# Side-chain replacements in a minibinder for an antibiotic biosynthesis monooxygenase

Target, an antibiotic biosynthesis monooxygenase from the Bacteroidota/Chlorobiota group (possibly one domain of it): MPKPLIRIVTMTFRPECAAAFVQLFDSVSDRIRRSPGCRHLTLLRDVDHPARFTTYSVWDSQDHLDDYRATTLFETTWKETKSMFAEPPVATSYVVERSDGAITSNQPLAGT

Starting binder, 70 residues: SPERKERIIQLIQRNKRKHRAVQARYNAAMAEAARNGLTPGIARRLSRLEEALGYRMRRSDVLYELLYED

This is the structural model for those sequences.
């Protein structure tokens, strides 16, 4: 059984760009969630660094993440996002080693 | 340049093919372990395949970074 892929990207923005990044994310997030193989997408903000954000996304496979990264949606979104960075981003991929299954579900988040 | 981007796209496609091949070998080794138990030989093979999968994922990240570098 193929395991889902979890992709975690942490981005540190210039302080004056934090609100603009959230607006950009809101403008594209539904389209990203509709990408083939995307199971989940959440934006997190670091409570100790308010211009530092983390995307948590779940994909059916590495192929699905790569297919998304090959799209014009990703290319144009990433170009705009990069222009706002204060530091280089950090991105890591994980497979789930153990869980109760909730973090890999296609089910909507509570309250959606 | 268009030639540079086309070469990077070709490297991406080659890496995707290699990743699929490593994934298939990993899935087969996992299925063998499920049927026959996790022997030391199967465990070593899984460890090498896990490392190879990690390499393919990191290489994909590098190639996409290069593709969209301006």
């Amino acid at each position: 059984m193929p395991k889902p892929l979890i992709r975690i990207v942490t981005m540190t923005f210039r302080p004056e760009c934090a609100a603009a990044f959230v607006q950009l994310f809101d403008s594209v997030s539904d389209r990203i969630r509709r990408s083939p193989g995307c199971r989940h997408l959440t934006l997190l903000r670091d409570v100790d660094h308010p211009a530092r954000f983390t995307t948590y996304s779940v994909w059916d496979s590495q192929d699905h993440l790569d297919d998304y990264r090959a799209t014009t949606l990703f290319e144009t979104t990433w170009k705009e996002t990069k222009s706002m960075f204060a530091e280089p981003p950090v991105a890591t991929s994980y497979v789930v080693e153990r869980s109760d299954g909730a973090i890999t579900s296609n089910q909507p988040l509570a309250g959606t | 340049s268009p030639e540079r981007k086309e070469r990077i796209i070709q490297l991406i496609q080659r890496n995707k093919r290699k990743h699929r091949a490593v994934q298939a070998r990993y899935n087969a080794a996992m299925a063998e372990a499920a049927r026959n138990g996790l022997t030391p030989g199967i465990a070593r093979r899984l460890s090498r395949l896990e490392e190879a999968l990690g390499y393919r994922m990191r290489r994909s990240d590098v190639l996409y970074e290069l593709l969209y570098e301006d």

The site is largely helical. It includes the target's Gln62, Asp63, Asp66, Asp67, Arg69 and Ala70, followed by Phe74, Glu75 and Lys82, with Leu5 and Arg7 contributed by a strand.

On the binder's first helix, Lys16 and Arg20 form salt bridges with target Asp67 and Asp63 respectively, and His19 rests against target Gln62. On its second helix, Met57 also touches Gln62, Ser60 hydrogen-bonds to target Asp66 and Arg69, and Asp61 pairs with target Arg7 and Arg69. The binder's Tyr64 and Tyr68 lie along the stretch from target Asp66 to Glu75.

All structures and binding changes here are computed, not measured. Each design is built on and compared with the reference, meaning the best design up to that point.

## K16R and M30V

Together, K16R and M30V boost predicted affinity for the target. On the first helix, Lys16 reaches only target Asp67. Arg16 keeps that salt bridge, adds another to Asp63, hydrogen-bonds to the Asp63 backbone and leans against Asp66. Its broad guanidinium group plausibly suits this cluster of carboxylates. Position 30 has no lasting target contact as either residue, though its share of the gain cannot be separated. Both replacements enter the reference.

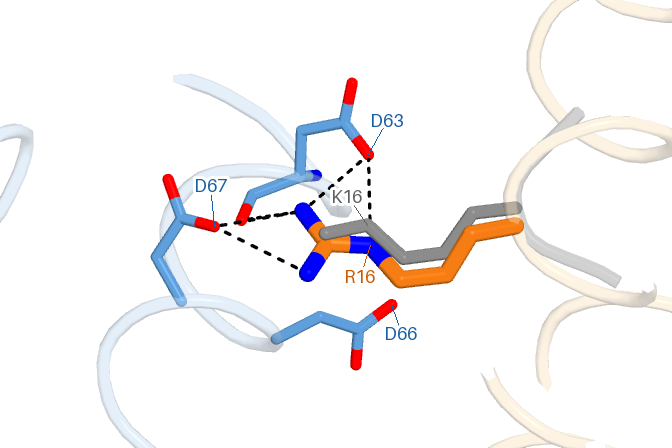
K16R beside target Asp63, Asp66 and Asp67, with the old side chain gray, the new one orange and target residues blue. Throughout, dashed lines are the polar contacts of just the one model drawn; some don't hold up in repeat predictions, and the text doesn't count them.

## R16M and Y68W

R16M with Y68W is predicted to be strongly affinity-reducing. The model finds no reliable placement for this binder. Methionine cannot make the salt bridges of Arg16. Near the end of the second helix, Tyr68 hydrogen-bonds to the backbone of target Arg69 and lies against Phe74 and Glu75, and tryptophan is bulkier and lacks its hydroxyl. Either replacement could be responsible.

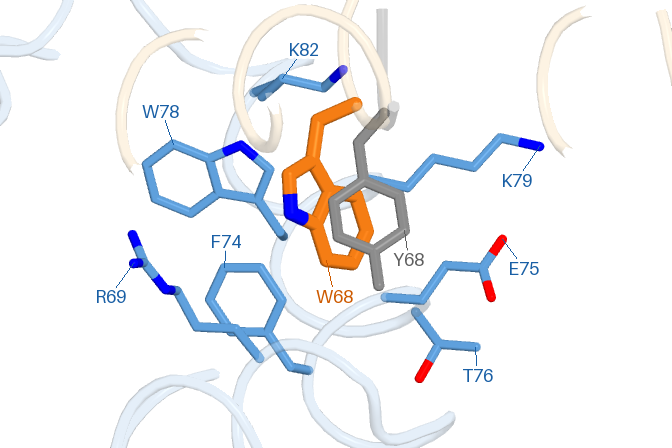
Y68W laid onto the earlier pose, near target Arg69, Phe74, Glu75 and Lys82.

## Y64W

As far as predicted binding goes, Y64W is beneficial. In the reference, Tyr64 on the second helix hydrogen-bonds to the backbone of target Asp66 and sits against Asp66 and Arg69. Trp64 also hydrogen-bonds to Asp66, and extends the packing to Ala70. The wider ring probably covers this part of the target helix more fully. Trp64 is carried forward.

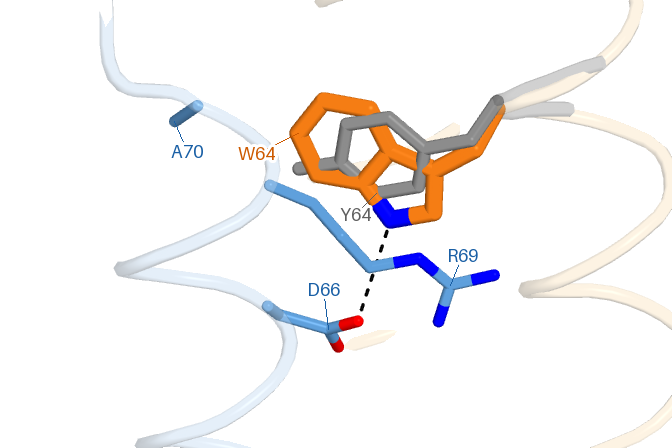
Y64W against target Asp66, Arg69 and Ala70.

## Q13E and W64F

With Q13E and W64F, predicted affinity is severely compromised. No dependable complex emerges. Phenylalanine gives up the hydrogen bond from Trp64 to target Asp66. Gln13 has no stable target contact, but glutamate there adds negative charge one helical turn from Arg16, which might disturb its pairing with the target's aspartates. This design cannot distinguish the two effects.

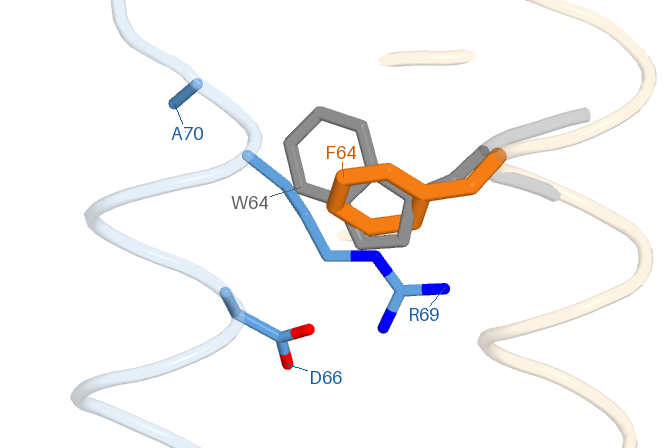
W64F laid onto the earlier pose, with target Asp66, Arg69 and Ala70.

## H19R, V30A and W64H

Carrying H19R, V30A and W64H, the modelled complex appears far less stable than the reference. His64 still touches target Asp66 and Arg69, but loses the Ala70 contact and the hydrogen bond of Trp64. Arg19 keeps the contact of His19 with target Gln62 and adds a salt bridge to Asp63, while position 30 stays out of contact.

Elsewhere, Arg16 loses its packing and salt bridge with target Asp66, although binder Lys5 gains a salt bridge to target Glu75 and Met57 a contact with Gln62. New charge pairs evidently do not guarantee a better prediction. The smaller ring and the disturbed Arg16 may outweigh them.

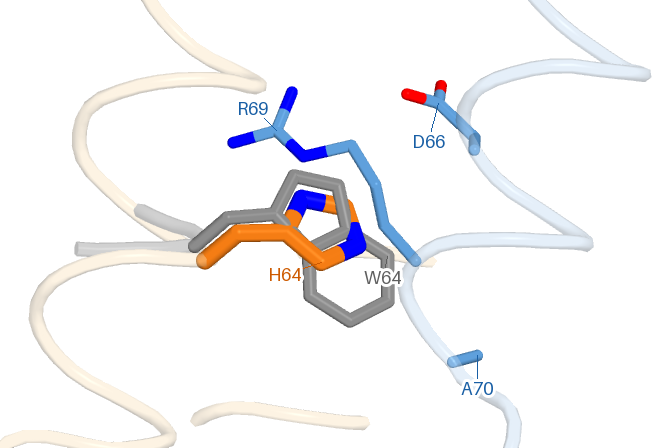
W64H beside target Asp66, Arg69 and Ala70.

## Y68I

The Y68I replacement sharply compromises predicted affinity. The binder can no longer be placed with confidence. Isoleucine is hydrophobic, but it has neither a flat ring to lay against target Phe74 and Glu75 nor a hydroxyl to offer the Arg69 backbone. As this is the only change, greasy bulk alone seems insufficient at position 68.

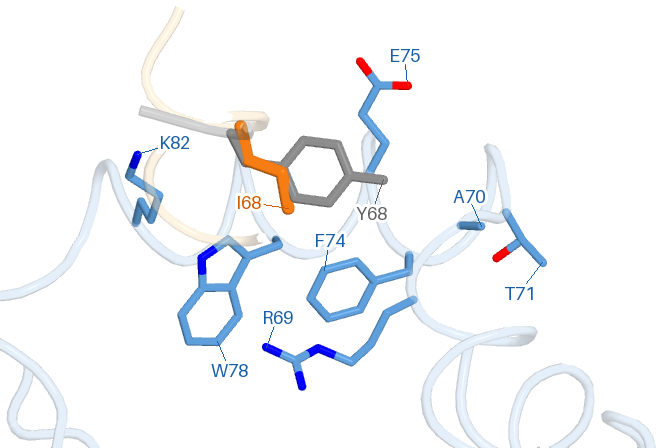
Y68I among target residues including Arg69, Phe74, Glu75 and Lys82.

## R20W, Y68V and D70N

The combination of R20W, Y68V and D70N is computed to be heavily affinity-reducing. Its binding mode is unresolved. Tryptophan removes the salt bridge from Arg20 to target Asp63, and valine strips position 68 of its ring and hydroxyl, as isoleucine does. The binder's terminal Asp70 has no persistent target contact to lose. The Y68I result makes valine a likely contributor, leaving the cost of the other two unknown.

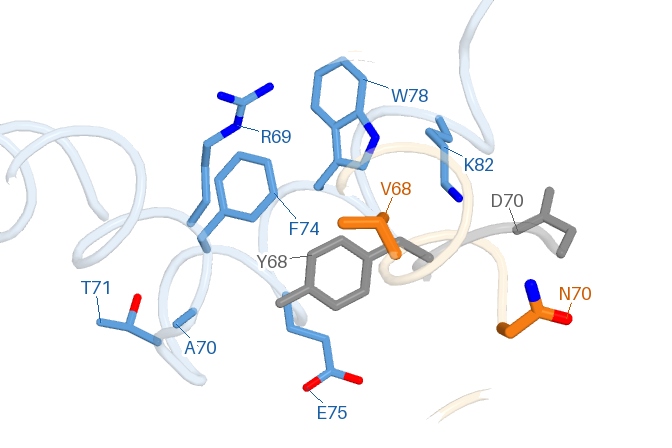
Y68V and D70N laid onto the earlier pose, near target Arg69, Phe74, Glu75 and Lys82.

## H19K

For predicted binding, H19K is highly detrimental. It yields no trustworthy pose. His19 rests against target Gln62, and a flexible lysine may reproduce that fit poorly, even with acidic residues nearby. One lost contact does not readily explain so large a drop, but positive charge is apparently not welcome everywhere on the first helix.

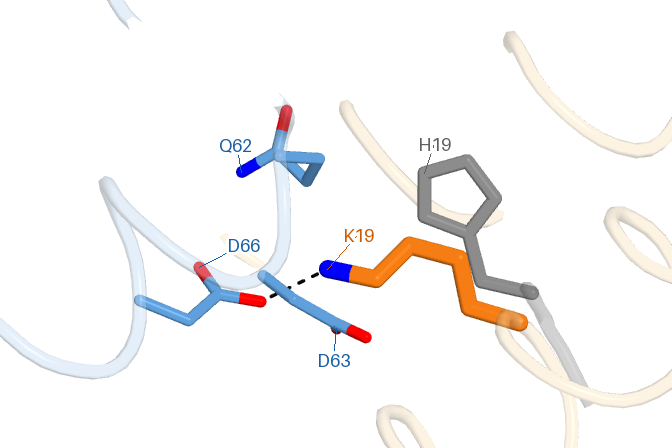
H19K near target Gln62, Asp63 and Asp66.

## N27D, R48A and W64F

With N27D, R48A and W64F, predicted affinity is improved. Phe64 retains the packing of Trp64 against target Asp66, Arg69 and Ala70 without the hydrogen bond, so that bond appears dispensable. Positions 27 and 48, on the first and second helices, make no regular target contact before or after.

The contacts do not explain the gain, and no single replacement can take the credit. Since W64F also occurs in the much poorer Q13E design, the accompanying changes seem to matter. All three replacements join the reference.

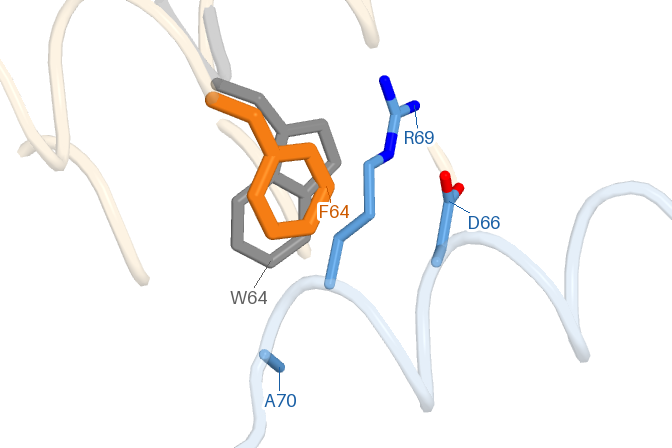
W64F against target Asp66, Arg69 and Ala70.

## R16Y, M57Y and D61E

With R16Y, M57Y and D61E in place, the computed complex looks much less stable than the reference. The model does not settle on an arrangement. Arg16 in the reference bridges target Asp63, Asp66 and Asp67, which neutral tyrosine cannot do. Met57, now against target Leu5, becomes a rigid ring. Glutamate keeps the charge of Asp61, but its extra length may misalign the salt bridges to target Arg7 and Arg69. Any of the three could contribute.

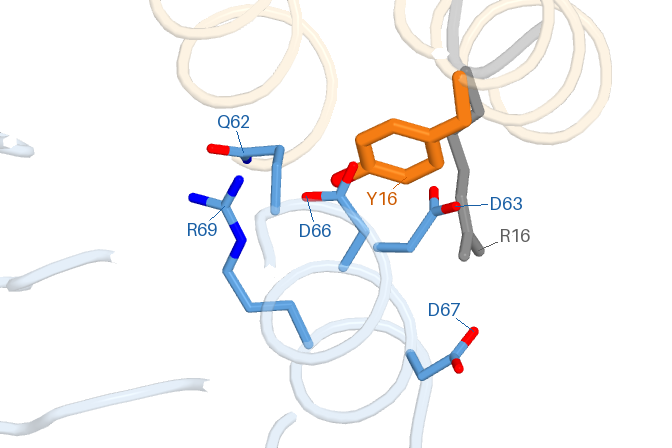
R16Y laid onto the earlier pose, near target Gln62, Asp63, Asp66, Asp67 and Arg69.

## R16F, R20L and Y68F

R16F, R20L and Y68F together greatly weaken predicted affinity. No convincing pose remains. Two hydrophobic side chains replace the arginines that pair with the target's aspartates, a poor chemical match for carboxylates. Phe68 keeps a ring but lacks the hydroxyl for the target's Arg69 backbone. With so much removed at once, the value of that hydroxyl stays open.

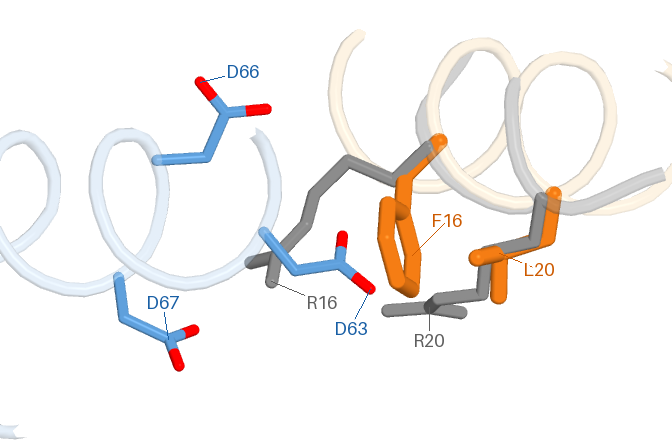
R16F and R20L laid onto the earlier pose, facing target Asp63, Asp66 and Asp67.

## K5D, R16H and R20Y

The set K5D, R16H and R20Y is modelled as strongly affinity-reducing. The binder's position becomes uncertain. All three original residues make salt bridges from the first helix: Lys5 to target Glu75, Arg16 to the three aspartates and Arg20 to Asp63. Aspartate reverses the first charge, while histidine and tyrosine are largely neutral, so the helix probably loses much of its electrostatic attraction.

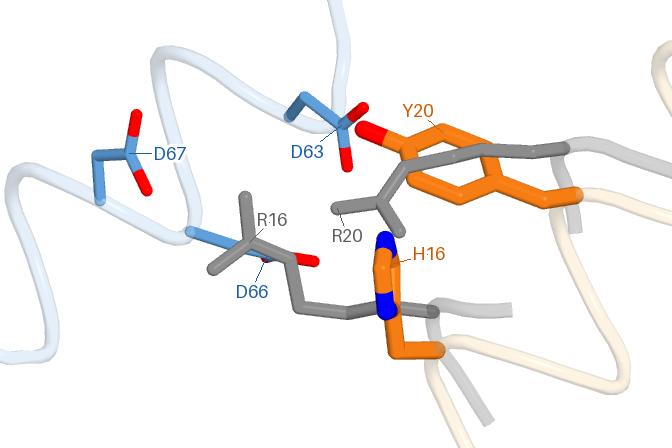
R16H and R20Y laid onto the earlier pose, facing target Asp63, Asp66 and Asp67.

## R16E

On its own, R16E is very detrimental to predicted binding. The model offers no credible complex. A carboxylate now occupies the position from which arginine engages target Asp63, Asp66 and Asp67, presumably turning attraction into repulsion.

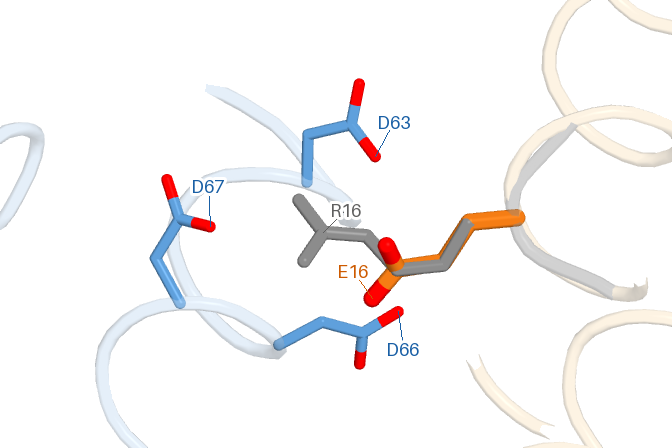
R16E laid onto the earlier pose, beside target Asp63, Asp66 and Asp67.

## K5E

Predicted affinity with K5E is badly compromised. Again the pose is unreliable. Near the start of the first helix, Lys5 pairs with target Glu75, and glutamate would set like charges together. That salt bridge is absent from the starting complex, so repulsion may matter as much as the lost pairing.

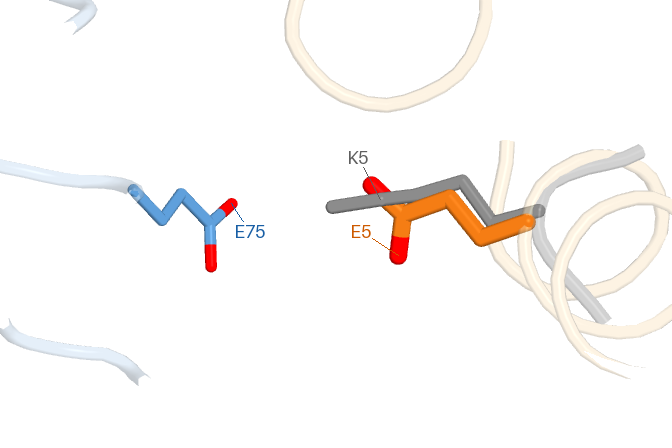
K5E laid onto the earlier pose, beside target Glu75.

## K5H and R20N

Bearing K5H and R20N, the predicted complex appears considerably less stable than the reference. His5 loses touch with target Glu75, and Asn20 makes a hydrogen bond to Asp63 in place of arginine's salt bridge and packing. Although unchanged, Arg16 loses its packing and backbone hydrogen bond with target Asp63 and its salt bridge with Asp66. This suggests that the first helix's charged contacts support one another.

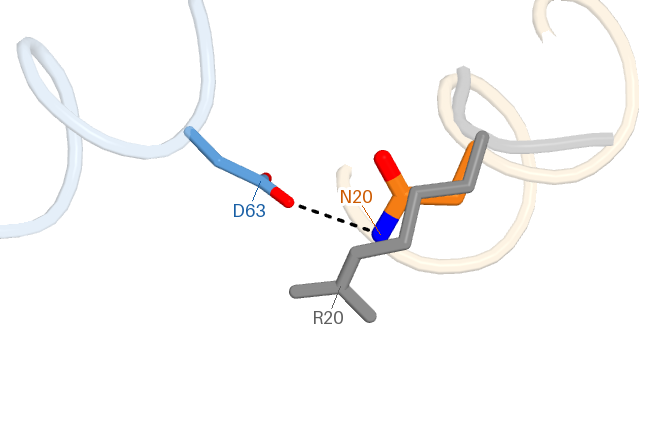
R20N beside target Asp63.

## R16H and F64W

R16H with F64W steeply lowers predicted affinity. No well-defined pose is obtained. Tryptophan has already been accommodated against target Asp66, Arg69 and Ala70, where Phe64 now lies. Suspicion therefore falls mainly on His16, which is too short and too weakly charged to be likely to span the three aspartates as arginine does.

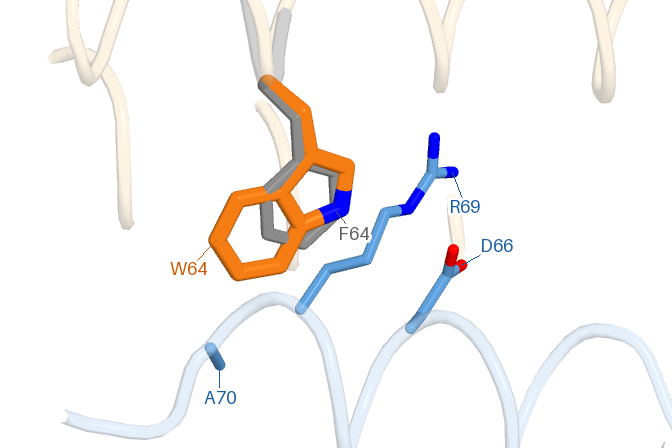
F64W laid onto the earlier pose, with target Asp66, Arg69 and Ala70.

## R16S

R16S is predicted to be affinity-reducing, though less drastically than R16E. The binder remains docked, with Ser16 hydrogen-bonded to target Asp63, but arginine's salt bridges and packing are gone. A small polar residue seems to avoid conflict with the acidic cluster while supplying little of the attraction.

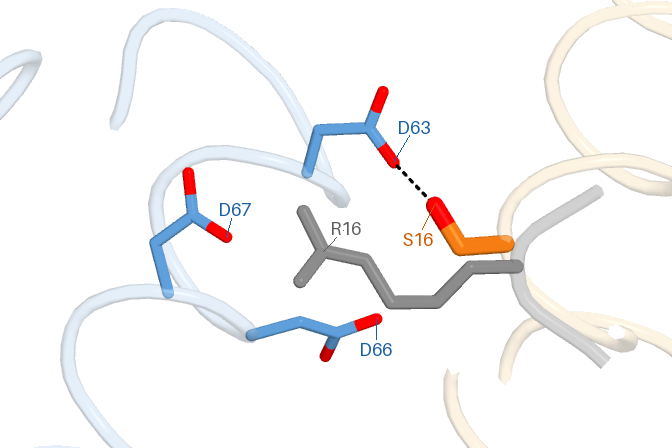
R16S near target Asp63, Asp66 and Asp67.

## The best design and what the target favors

The best design is the reference established by N27D, R48A and W64F. It differs from the start by K16R, N27D, M30V, R48A and Y64F, and is predicted to bind far better, with a confidently modelled interface.

Its sequence: SPERKERIIQLIQRNRRKHRAVQARYDAAVAEAARNGLTPGIARRLSALEEALGYRMRRSDVLFELLYED

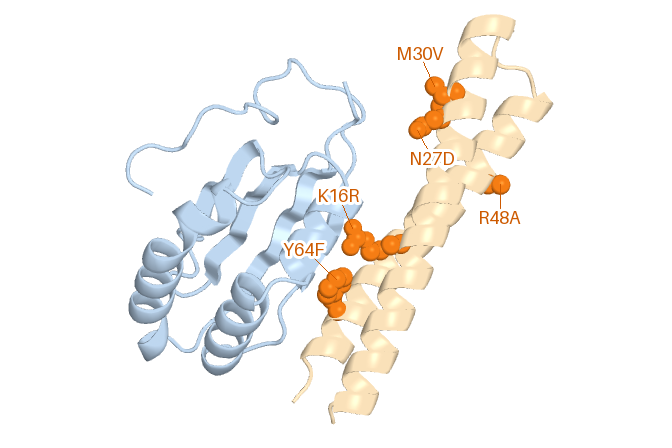
The whole final complex, with the target pale blue, the binder pale orange and side chains that differ from the start as orange spheres.

On the binder's first helix, the predictions favor long, positively charged side chains facing the target's acids: Arg16 at Asp63, Asp66 and Asp67, Arg20 at Asp63, and Lys5 at Glu75. Single replacements support this at positions 5 and 16, whereas Arg20 is only changed in combination. Histidine is preferred to lysine at position 19, against target Gln62.

On the second helix, they favor phenylalanine or tryptophan at position 64, covering target Asp66, Arg69 and Ala70. They also favor tyrosine at position 68, where the side chain meets target Arg69, Phe74 and Glu75 and the backbone hydrogen-bonds to Lys82. Met57 against target Leu5, Ser60 at Asp66 and Arg69, and Asp61 at Arg7 and Arg69 complete the interface, though none is tested alone.

The predictions argue against acidic residues at binder positions 5 and 16, against giving up the charge of Arg16, and against branched aliphatic residues in place of Tyr68.